Variants of an antibody Fv against the lectin domain of rat CLEC9A

The site on this target is chemically mixed, which makes it hard to satisfy. An exposed strand offers backbone groups that need hydrogen-bonding partners, a greasy patch lies beside it, and tryptophans and tyrosines are surrounded by lysines, an arginine and several acids. A binder must cover the nonpolar surface without stranding charges or crowding the loops.

The target is the C-type lectin domain of CLEC9A (C-type lectin domain family 9 member A) from Rattus norvegicus, a dendritic-cell receptor that senses dead cells. The binder is an antibody Fv, a heavy and a light variable domain. Nothing here was measured in a laboratory: the structures are computed, and each effect was judged from how a structure prediction model scored the interface.

Target sequence: NGKSCYYAFDRWETWNNSKKSCLKEGDSLLQIDSKEEMEFINLSIWKLKGGYEYWVGVFQDGPSGSWFWEDGSSPLSDLLPTDRQLSASQICGYLKDHTLISDNCSNWKYFICE

Starting Fv: VH: QVQLVQSGAEVKKPGSSVKVSCKASGGSDGFYIISWVRQAPGQGLEWMGWINTGDGTANYAQKFQGRVIITADESSNTAYMELNSLKSEDTAVYYCAKHDQILVFSPDGDTREVQNIWGQGTMVTVSS VL: DIVLTQTPLSLPVSLGDQASISCRSSQSVDSGNPPYHRHWYLQKPGQSPKLLIYKVSMRLSGVPDRFSGSGSGTDFTLKISRVEAEDLGVYFCSQTTPTFRTTFGAGTKLELK

Structure prediction before any mutation:
Amino acid sequence: NGKSCYYAFDRWETWNNSKKSCLKEGDSLLQIDSKEEMEFINLSIWKLKGGYEYWVGVFQDGPSGSWFWEDGSSPLSDLLPTDRQLSASQICGYLKDHTLISDNCSNWKYFICE
Amino acid sequence: QVQLVQSGAEVKKPGSSVKVSCKASGGSDGFYIISWVRQAPGQGLEWMGWINTGDGTANYAQKFQGRVIITADESSNTAYMELNSLKSEDTAVYYCAKHDQILVFSPDGDTREVQNIWGQGTMVTVSS
Amino acid sequence: DIVLTQTPLSLPVSLGDQASISCRSSQSVDSGNPPYHRHWYLQKPGQSPKLLIYKVSMRLSGVPDRFSGSGSGTDFTLKISRVEAEDLGVYFCSQTTPTFRTTFGAGTKLELK
């Protein structure tokens, strides 16, 4: 926690390709475990004049709407992605302005590995 | 250091096809977008299309739709551009290119890294 | 597709002159996500193009600070505060959409008078 090295890529990818890209480098898509980590990441991206929307390692499991990090854990309740009324396709989460937001995993976004 | 190395120059007859390769060497960078750009002698740059090496999705400039096929082989880190029904006006240097920005940060420090890599170009000459 | 209008197409200079090259996009850029990317390239004879300015105003490592980029809306500009011999060549502007579709300007040949 807070000791991780983060890699934010200014390169558009689907969620699945983002995951594969992180894995090829020996990393994984970002998992945010605290509000403190969230704030650090957002401040760092802003200071470095980074992008706007970044895929992270959270996805929605089935139509129930439950959210999980790739390690199987649940996000903190105040870090749950906000609902955007998307279709029933695969739904993944991305980081924007200190919040996590849901989107179709096939859409192209920047991404963050850790 | 990552490099894009292209196949060698080709001389082709009108009506034939050419397939140019673009191999990424010097590292493993995950999946990325490879663009293809050509430049006729004394002319400007003309974007032809791109491919996402992760899922094989390709997108083409309208001018080349129906004549160009862009593919990739992930196992060999090689992208290909095939141009069909060649005409004399297709005589050009064909480039592949890759562009990325990476932000690296931790509590101990941060940096910004920009990658802009072009292949050396492949001259394709179409003449009878 | 988007059209980039690059002016001038030829720019004769003396060494030490200031130079300014403009590029205008047919489409305003603050649409879609992620935002459009705008770049400047220099191509010297016999070489591949090389990126100078990334995302309107960011110089790549090794690019001298006499190069600067600026712009907003539909317009972006490359300026050279004091032209040196190594700066001669053809400059291209570019714009890349969120779906990676790229357009290049026609090019500006920076050459000695």

The prefixes H: and L: mark the binder's heavy and light chains; residues without a prefix belong to the target. Antibody numbering simply runs along each chain. In the starting model, CDR-H3 lined up with the target strand, pairing backbone to backbone at H:Gln101 with Asp10, H:Leu103 with Ala8 and H:Phe105 with Tyr6. CDR-H1 and CDR-H2 faced the helix carrying Lys20 and Lys24, while the light chain covered Trp12, Tyr52 and Tyr110. Each variant below was compared with the reference, meaning the best design so far.

1. The variant L:Phe100→Arg, in CDR-L3, was predicted to bind about as tightly as the reference, which stayed as it was. The phenylalanine had rested against Arg11, Trp12 and Trp108. The arginine kept only the Trp12 contact, but its side chain added a hydrogen bond to that residue's backbone. The new polar bond probably offset the lost aromatic contact.

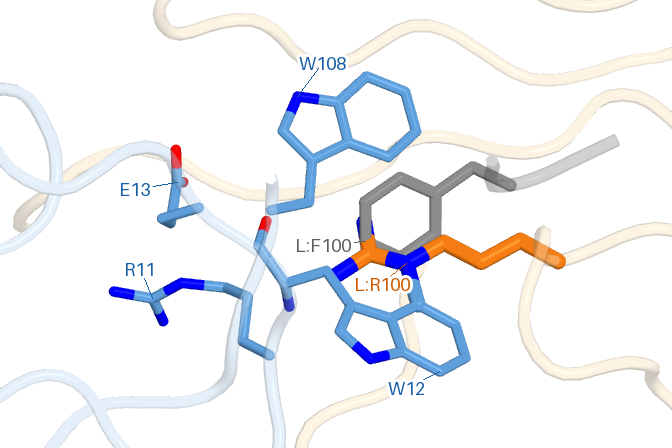
L:Phe100→Arg beside target residues Arg11, Trp12, Glu13 and Trp108, with the old side chain gray, the new one orange and the target's residues blue. These views use one predicted model apiece and draw its polar contacts as dashes; the text counts only contacts that most of the models share.

2. This variant combined H:Phe31→Ile, H:Phe105→Glu, L:Pro34→Asp and L:Phe100→Leu, and the modelled interaction became far weaker; none was kept. In the reference, H:Phe31 touched Asn17, Lys20 and Lys24, and its backbone bonded to Arg11. H:Phe105 covered Tyr6, Phe40, Ile41, Ser44, Ile45 and Leu48, L:Phe100 lay on Arg11 and the tryptophans, and L:Pro34 had no steady contact. The variant was not placed reliably, so its new contacts cannot be read. A charged glutamate facing that largely nonpolar patch is a plausible culprit, but the four changes were not separated.

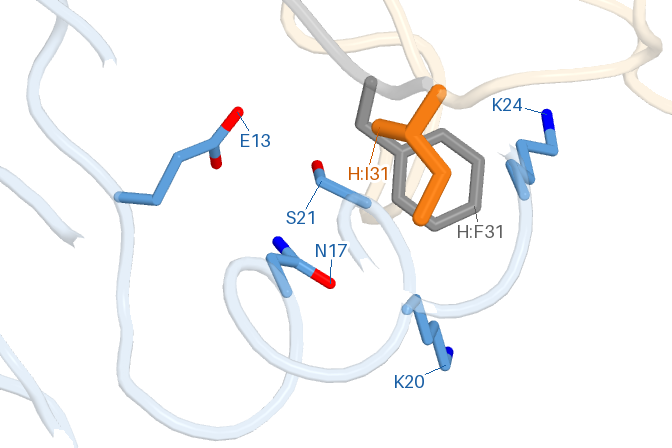
H:Phe31→Ile, one of the four changes, near target residues Glu13, Asn17, Lys20, Ser21 and Lys24.

3. H:Gln101→Ile, in CDR-H3, was predicted to strengthen binding, and the isoleucine was carried forward. Both residues paired with the backbone of Asp10 and lay against it. The listed contacts therefore do not explain the gain.

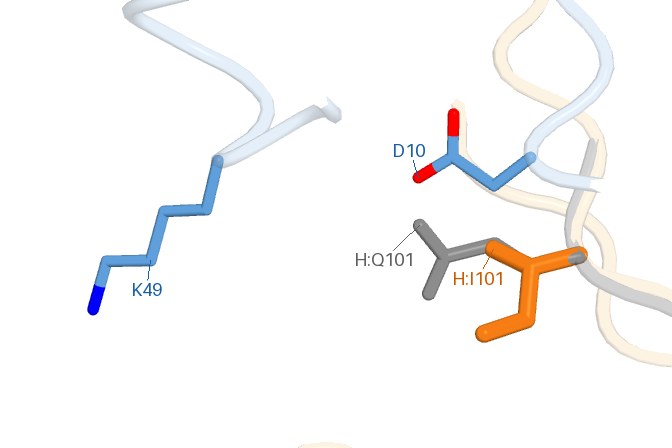
H:Gln101→Ile beside target residues Asp10 and Lys49.

4. With L:Phe100→Asn, the variant was predicted to bind more tightly, and the asparagine joined the reference. The phenylalanine had been lying against Trp12 and Trp108; the asparagine side chain instead formed a hydrogen bond to the backbone of Trp12. Arginine had made the same kind of bond without a predicted gain, so the bond alone is not a sufficient explanation. Asparagine's smaller, uncharged side chain may simply suit this spot better.

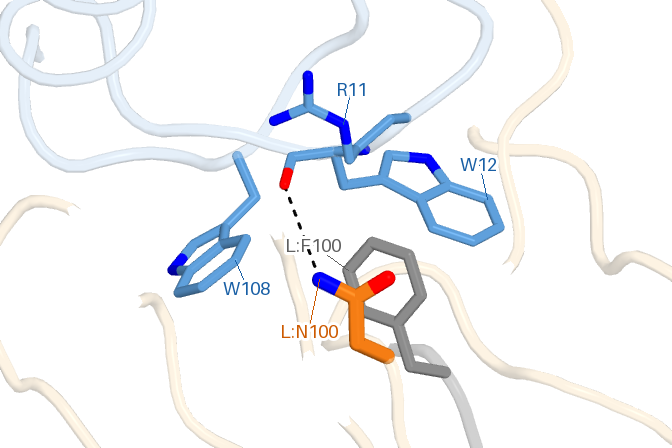
L:Phe100→Asn beside target residues Arg11, Trp12 and Trp108.

5. H:Arg112→Trp, late in CDR-H3, was predicted to weaken binding, so the arginine stayed. Its side chain had bonded to the backbone of Leu48 and lain against that residue; tryptophan kept only the second contact. Nearby, H:Leu103 lost Ala8, while H:Phe105 and H:Asp110 both lost Leu48, against one new contact between H:Ser106 and Cys5. The bulky ring system probably disturbed its neighbours in the loop.

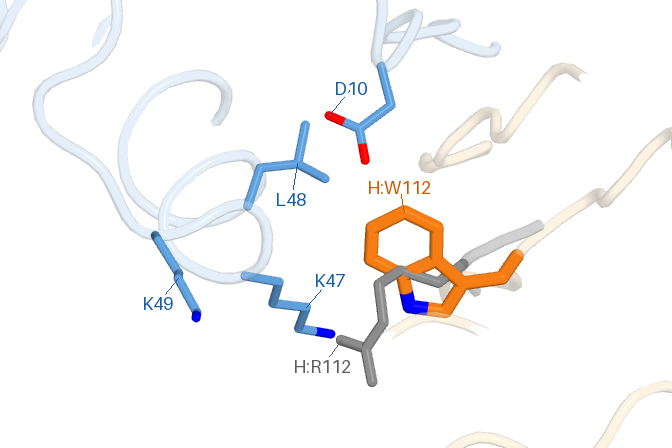
H:Arg112→Trp near target residues Asp10, Lys47, Leu48 and Lys49.

6. H:Ser106→Phe, at the far end of CDR-H3, brought a large predicted loss and was dropped. The serine had sat close to Ser4, Cys5 and Phe40 with only marginal contact, whereas the phenylalanine pressed on Cys5. H:Pro107 moved from Phe40 to Tyr6, H:Leu103 lost Ala8 and H:Trp50 lost Trp108, though L:Pro34 gained Trp12. The likeliest reason is size: there seems to be little room here for a large ring.

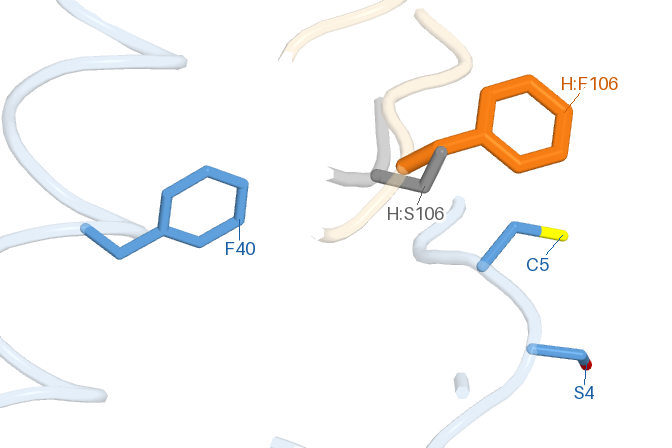
H:Ser106→Phe beside target residues Ser4, Cys5 and Phe40.

7. H:Asp110→Ile left the predicted binding essentially level, and the reference kept its aspartate. That residue, in CDR-H3, had formed a salt bridge with Lys47 and touched Leu48. Isoleucine gave up the charge pair but lay against both residues. Added nonpolar contact may have paid for the lost attraction.

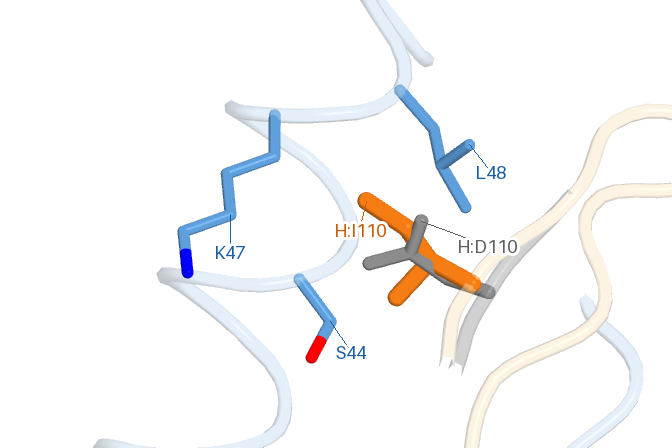
H:Asp110→Ile beside target residues Ser44, Lys47 and Leu48.

8. H:Phe31→Ile, now tested alone in CDR-H1, made no real difference to the modelled interaction; phenylalanine remained. The reference residue touched Lys20 and Lys24, and its backbone bonded to Arg11. Isoleucine lost that bond, kept both lysine contacts and added Ser21. Neither the aromatic ring nor the backbone bond seems to matter much here.

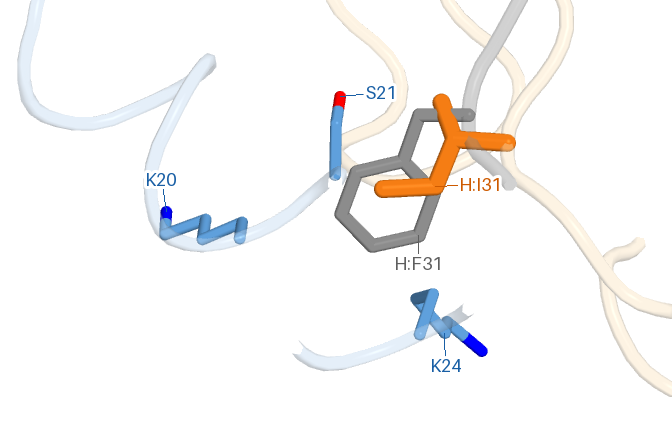
H:Phe31→Ile beside target residues Lys20, Ser21 and Lys24.

9. For H:Pro107→Val, in CDR-H3, predicted binding was practically unchanged, and the proline was retained. Proline had rested on Phe40; valine did the same and also reached Lys3. Elsewhere, H:Ile33 lost its contact with Arg11. Both side chains are compact and nonpolar, which probably explains why they were interchangeable.

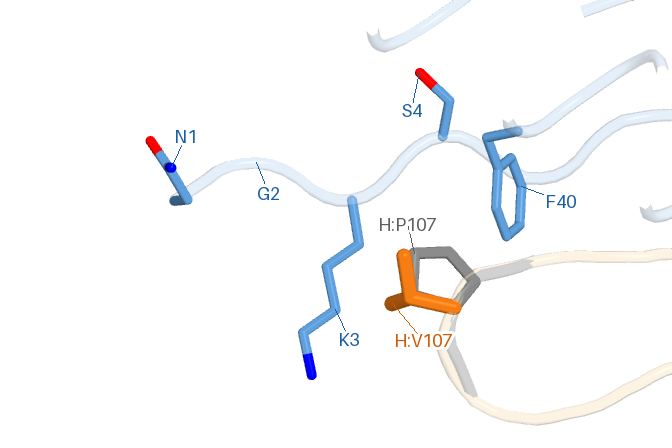
H:Pro107→Val near target residues Asn1, Gly2, Lys3, Ser4 and Phe40.

10. H:Ser28→Trp, at the start of CDR-H1, was predicted to be on a par with the reference, which did not change. Serine had made a hydrogen bond to Glu25. Tryptophan lost it and gained no more than a marginal contact with Lys24. The original bond was probably worth little.

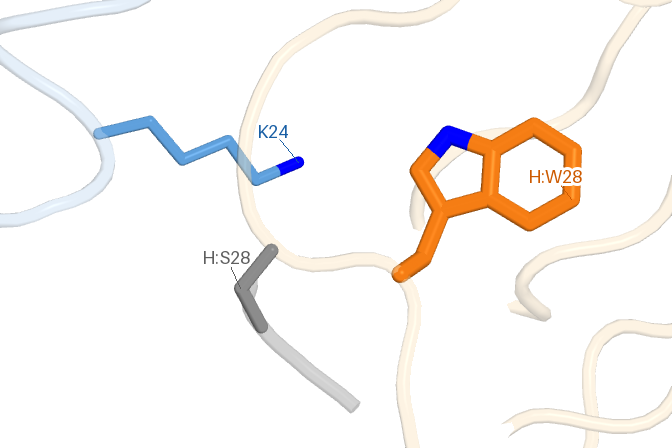
H:Ser28→Trp near target residue Lys24, with the old binder laid onto the new pose.

11. H:Phe31→Leu also gave no clear predicted change, so phenylalanine stayed in the reference. Its contacts with Lys20 and Lys24 and its backbone bond to Arg11 shrank to a slight touch on Lys24. As with isoleucine, losing contact at this position cost little, which suggests that it contributes little to the predicted interaction.

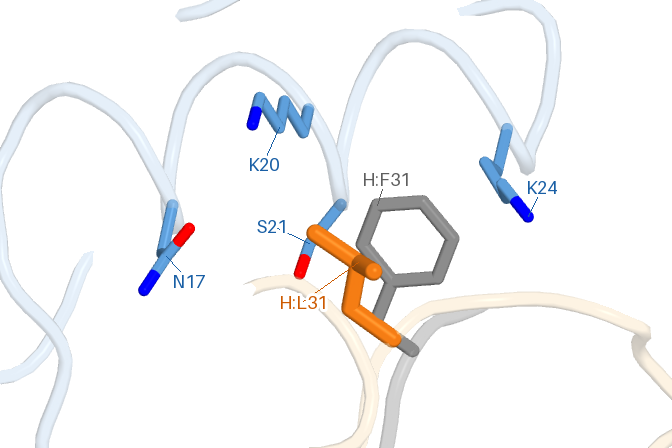
H:Phe31→Leu beside target residues Asn17, Lys20, Ser21 and Lys24.

12. L:Asn33→Val, in CDR-L1, was predicted to neither strengthen nor weaken binding noticeably, and the asparagine was kept. Asparagine had lain against Glu53, while valine lay against Tyr52. One modest contact appears to have replaced another.

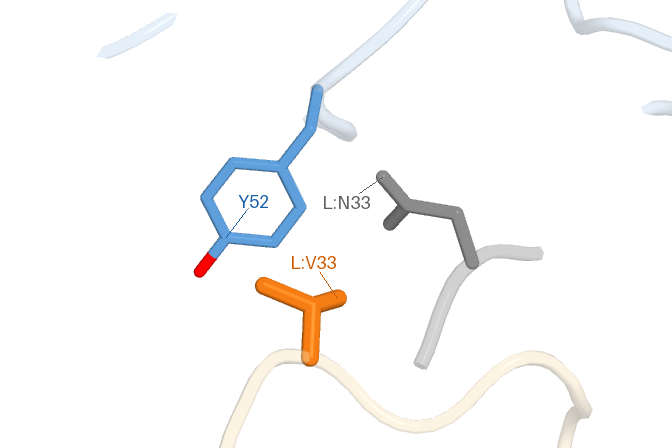
L:Asn33→Val near target residue Tyr52, with the old binder laid onto the new pose.

13. H:Gly54→Leu, in CDR-H2, gave a predicted gain, and the leucine was carried forward. Glycine had no steady contact with the target. Leucine covered parts of Asn17, Lys20 and Ser21, and its backbone bonded to Lys20. H:Tyr32 also came into contact with Arg11 and Lys24 and formed a hydrogen bond to Glu25. The simplest reading is that leucine filled space that glycine had left empty beside the helix.

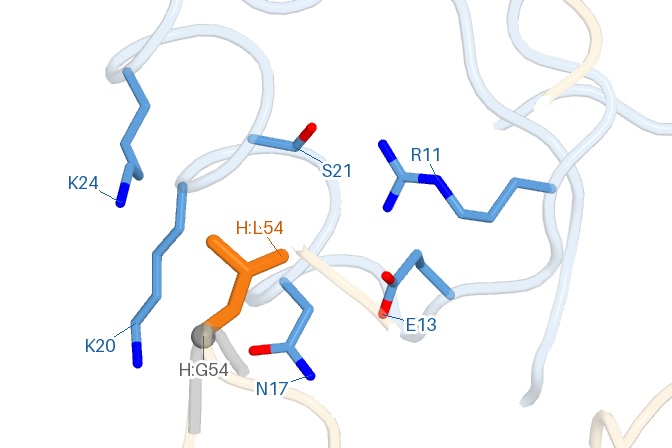
H:Gly54→Leu near target residues Arg11, Glu13, Asn17, Lys20, Ser21 and Lys24.

14. This variant combined H:Asp100→Glu, L:His37→Asn, L:Pro98→Lys and L:Thr99→Gly. It was predicted to bind more tightly, and all four changes entered the reference. Glutamate preserved the salt bridge to Arg11 but not the closer packing. L:Asn37 kept the hydrogen bond to Tyr110 while losing the histidine's contacts with Trp12 and the Tyr110 ring. L:Lys98 still lay against Trp12, as proline had, and L:Gly99 only grazed Trp12 and Trp108. L:Pro34 gained Trp12, Gly51 and Tyr110, whereas H:Trp50 lost Trp108. Smaller residues at L:37 and L:99 may have let the light chain settle better, but the gain belongs to the set.

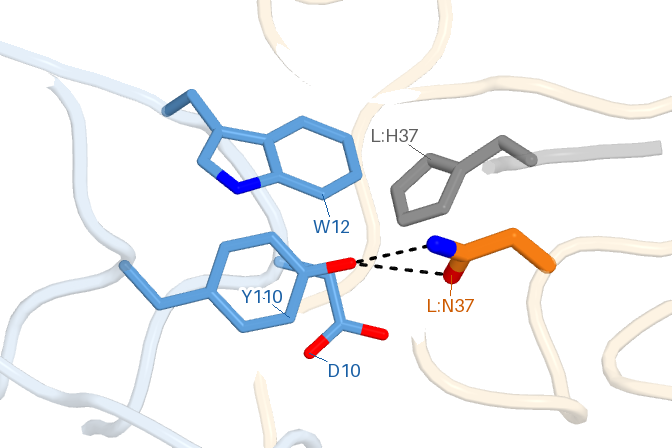
L:His37→Asn, one of the four changes, beside target residues Asp10, Trp12 and Tyr110.

15. H:Arg112→Lys was predicted to perform about as well as the reference, which kept its arginine. Lysine lost the side-chain bond to the backbone of Leu48 but still lay against that residue. H:Trp50 regained Trp108, while L:Met58 lost Lys49. Unlike tryptophan, lysine is a slim, flexible replacement, which probably made it easier to accommodate.

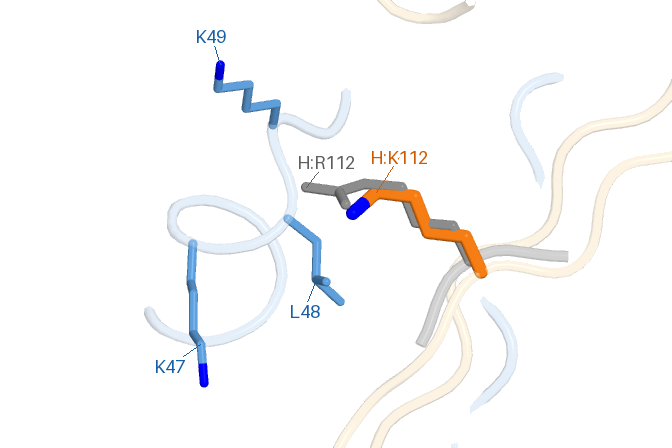
H:Arg112→Lys beside target residues Lys47, Leu48 and Lys49.

16. This variant joined H:Ile33→Val with L:Pro35→Phe, L:Tyr36→Trp and L:Asn37→Trp, and it was predicted to bind more weakly; all four were dropped. H:Val33 still touched Arg11. In CDR-L1, however, position 35 lost Tyr52 and position 36 lost Lys49. L:Trp37 kept the bond to Tyr110 and added contact with Asp10. L:Pro34 exchanged Trp12 and Tyr110 for Tyr52, and L:Ser57 lost its bond to Lys49. Three larger aromatic residues side by side probably crowded the loop, though their separate effects are unknown.

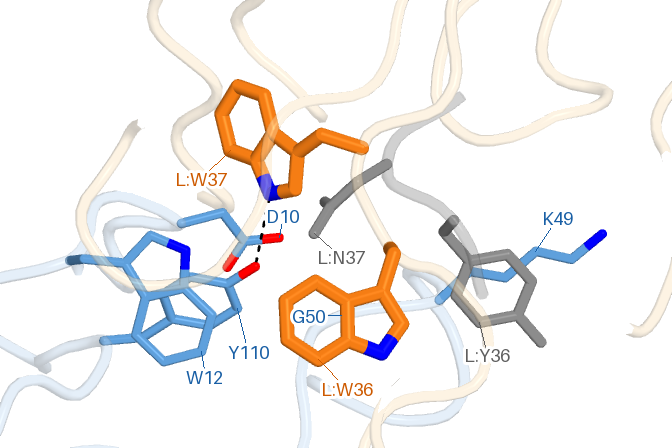
L:Tyr36→Trp and L:Asn37→Trp near target residues Asp10, Trp12, Lys49, Gly50 and Tyr110.

17. H:Tyr32→His, in CDR-H1, left the modelled interaction at much the same strength, so the tyrosine stayed. Tyrosine had touched Arg11 and Ser21 and bonded to Glu25; histidine retained only the Arg11 contact. L:Ser57 also lost its bond to Lys49. The surviving contact with Arg11 may be the part that counts.

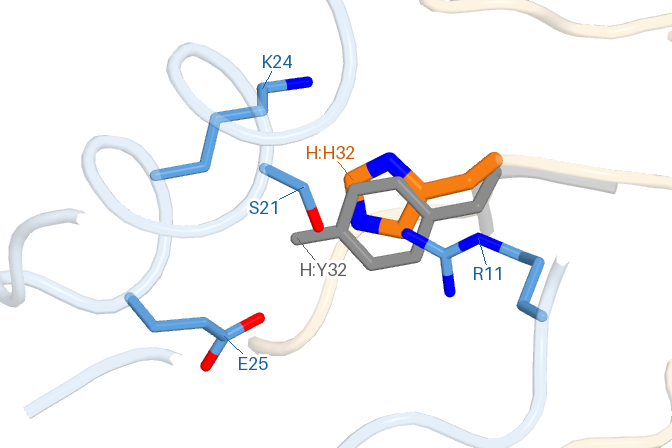
H:Tyr32→His beside target residues Arg11, Ser21, Lys24 and Glu25.

The overall best was the reference carrying H:Asp100→Glu, H:Gln101→Ile, H:Gly54→Leu, L:His37→Asn, L:Pro98→Lys, L:Thr99→Gly and L:Phe100→Asn. It was predicted to bind far more tightly than the starting Fv.

Final Fv: VH: QVQLVQSGAEVKKPGSSVKVSCKASGGSDGFYIISWVRQAPGQGLEWMGWINTLDGTANYAQKFQGRVIITADESSNTAYMELNSLKSEDTAVYYCAKHEIILVFSPDGDTREVQNIWGQGTMVTVSS VL: DIVLTQTPLSLPVSLGDQASISCRSSQSVDSGNPPYNRHWYLQKPGQSPKLLIYKVSMRLSGVPDRFSGSGSGTDFTLKISRVEAEDLGVYFCSQTTKGNRTTFGAGTKLELK

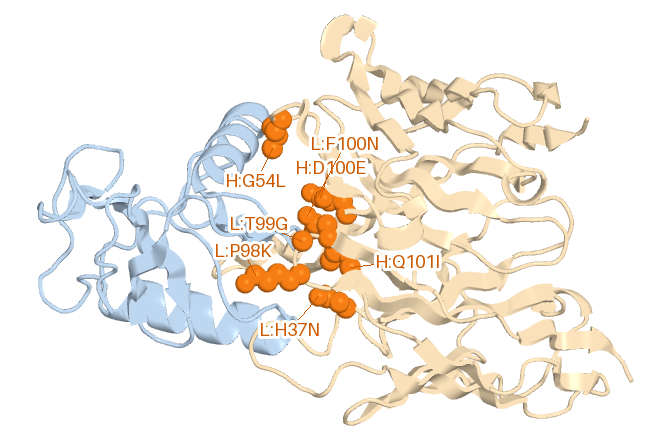
The whole final complex, with the target pale blue, the binder pale orange and the side chains that differ from the start shown as orange spheres.

What this target wants, as far as the predictions go, is a CDR-H3 that pairs with the strand through H:101, H:103 and H:105. They favor isoleucine at H:101. A large nonpolar side chain at H:105 fits the patch around Phe40, Ile45 and Leu48; glutamate there appeared only in a combination that lost heavily. H:106 should stay small, since phenylalanine was costly. At H:112 a long basic side chain suits Leu48 and tryptophan does not, while H:107 and H:110 tolerated the nonpolar replacements tried.

Beside the helix, the predictions favor leucine over glycine at H:54. An acid at H:100 can pair with Arg11, although the step from aspartate to glutamate was never tested alone. Positions H:28, H:31 and H:32 accepted their single changes with little effect, so they offer freedom more than leverage.

On the light chain, a small polar asparagine is favored at L:100, near Trp12. Asparagine at L:37, with its bond to Tyr110, and lysine at L:98 came as part of a successful set, so their individual value remains uncertain. Filling L:35 to L:37 with bulky aromatics is best avoided, with the same caution about combined changes. Overall, the predictions favor filling real gaps, matching charges and leaving tight loops uncrowded.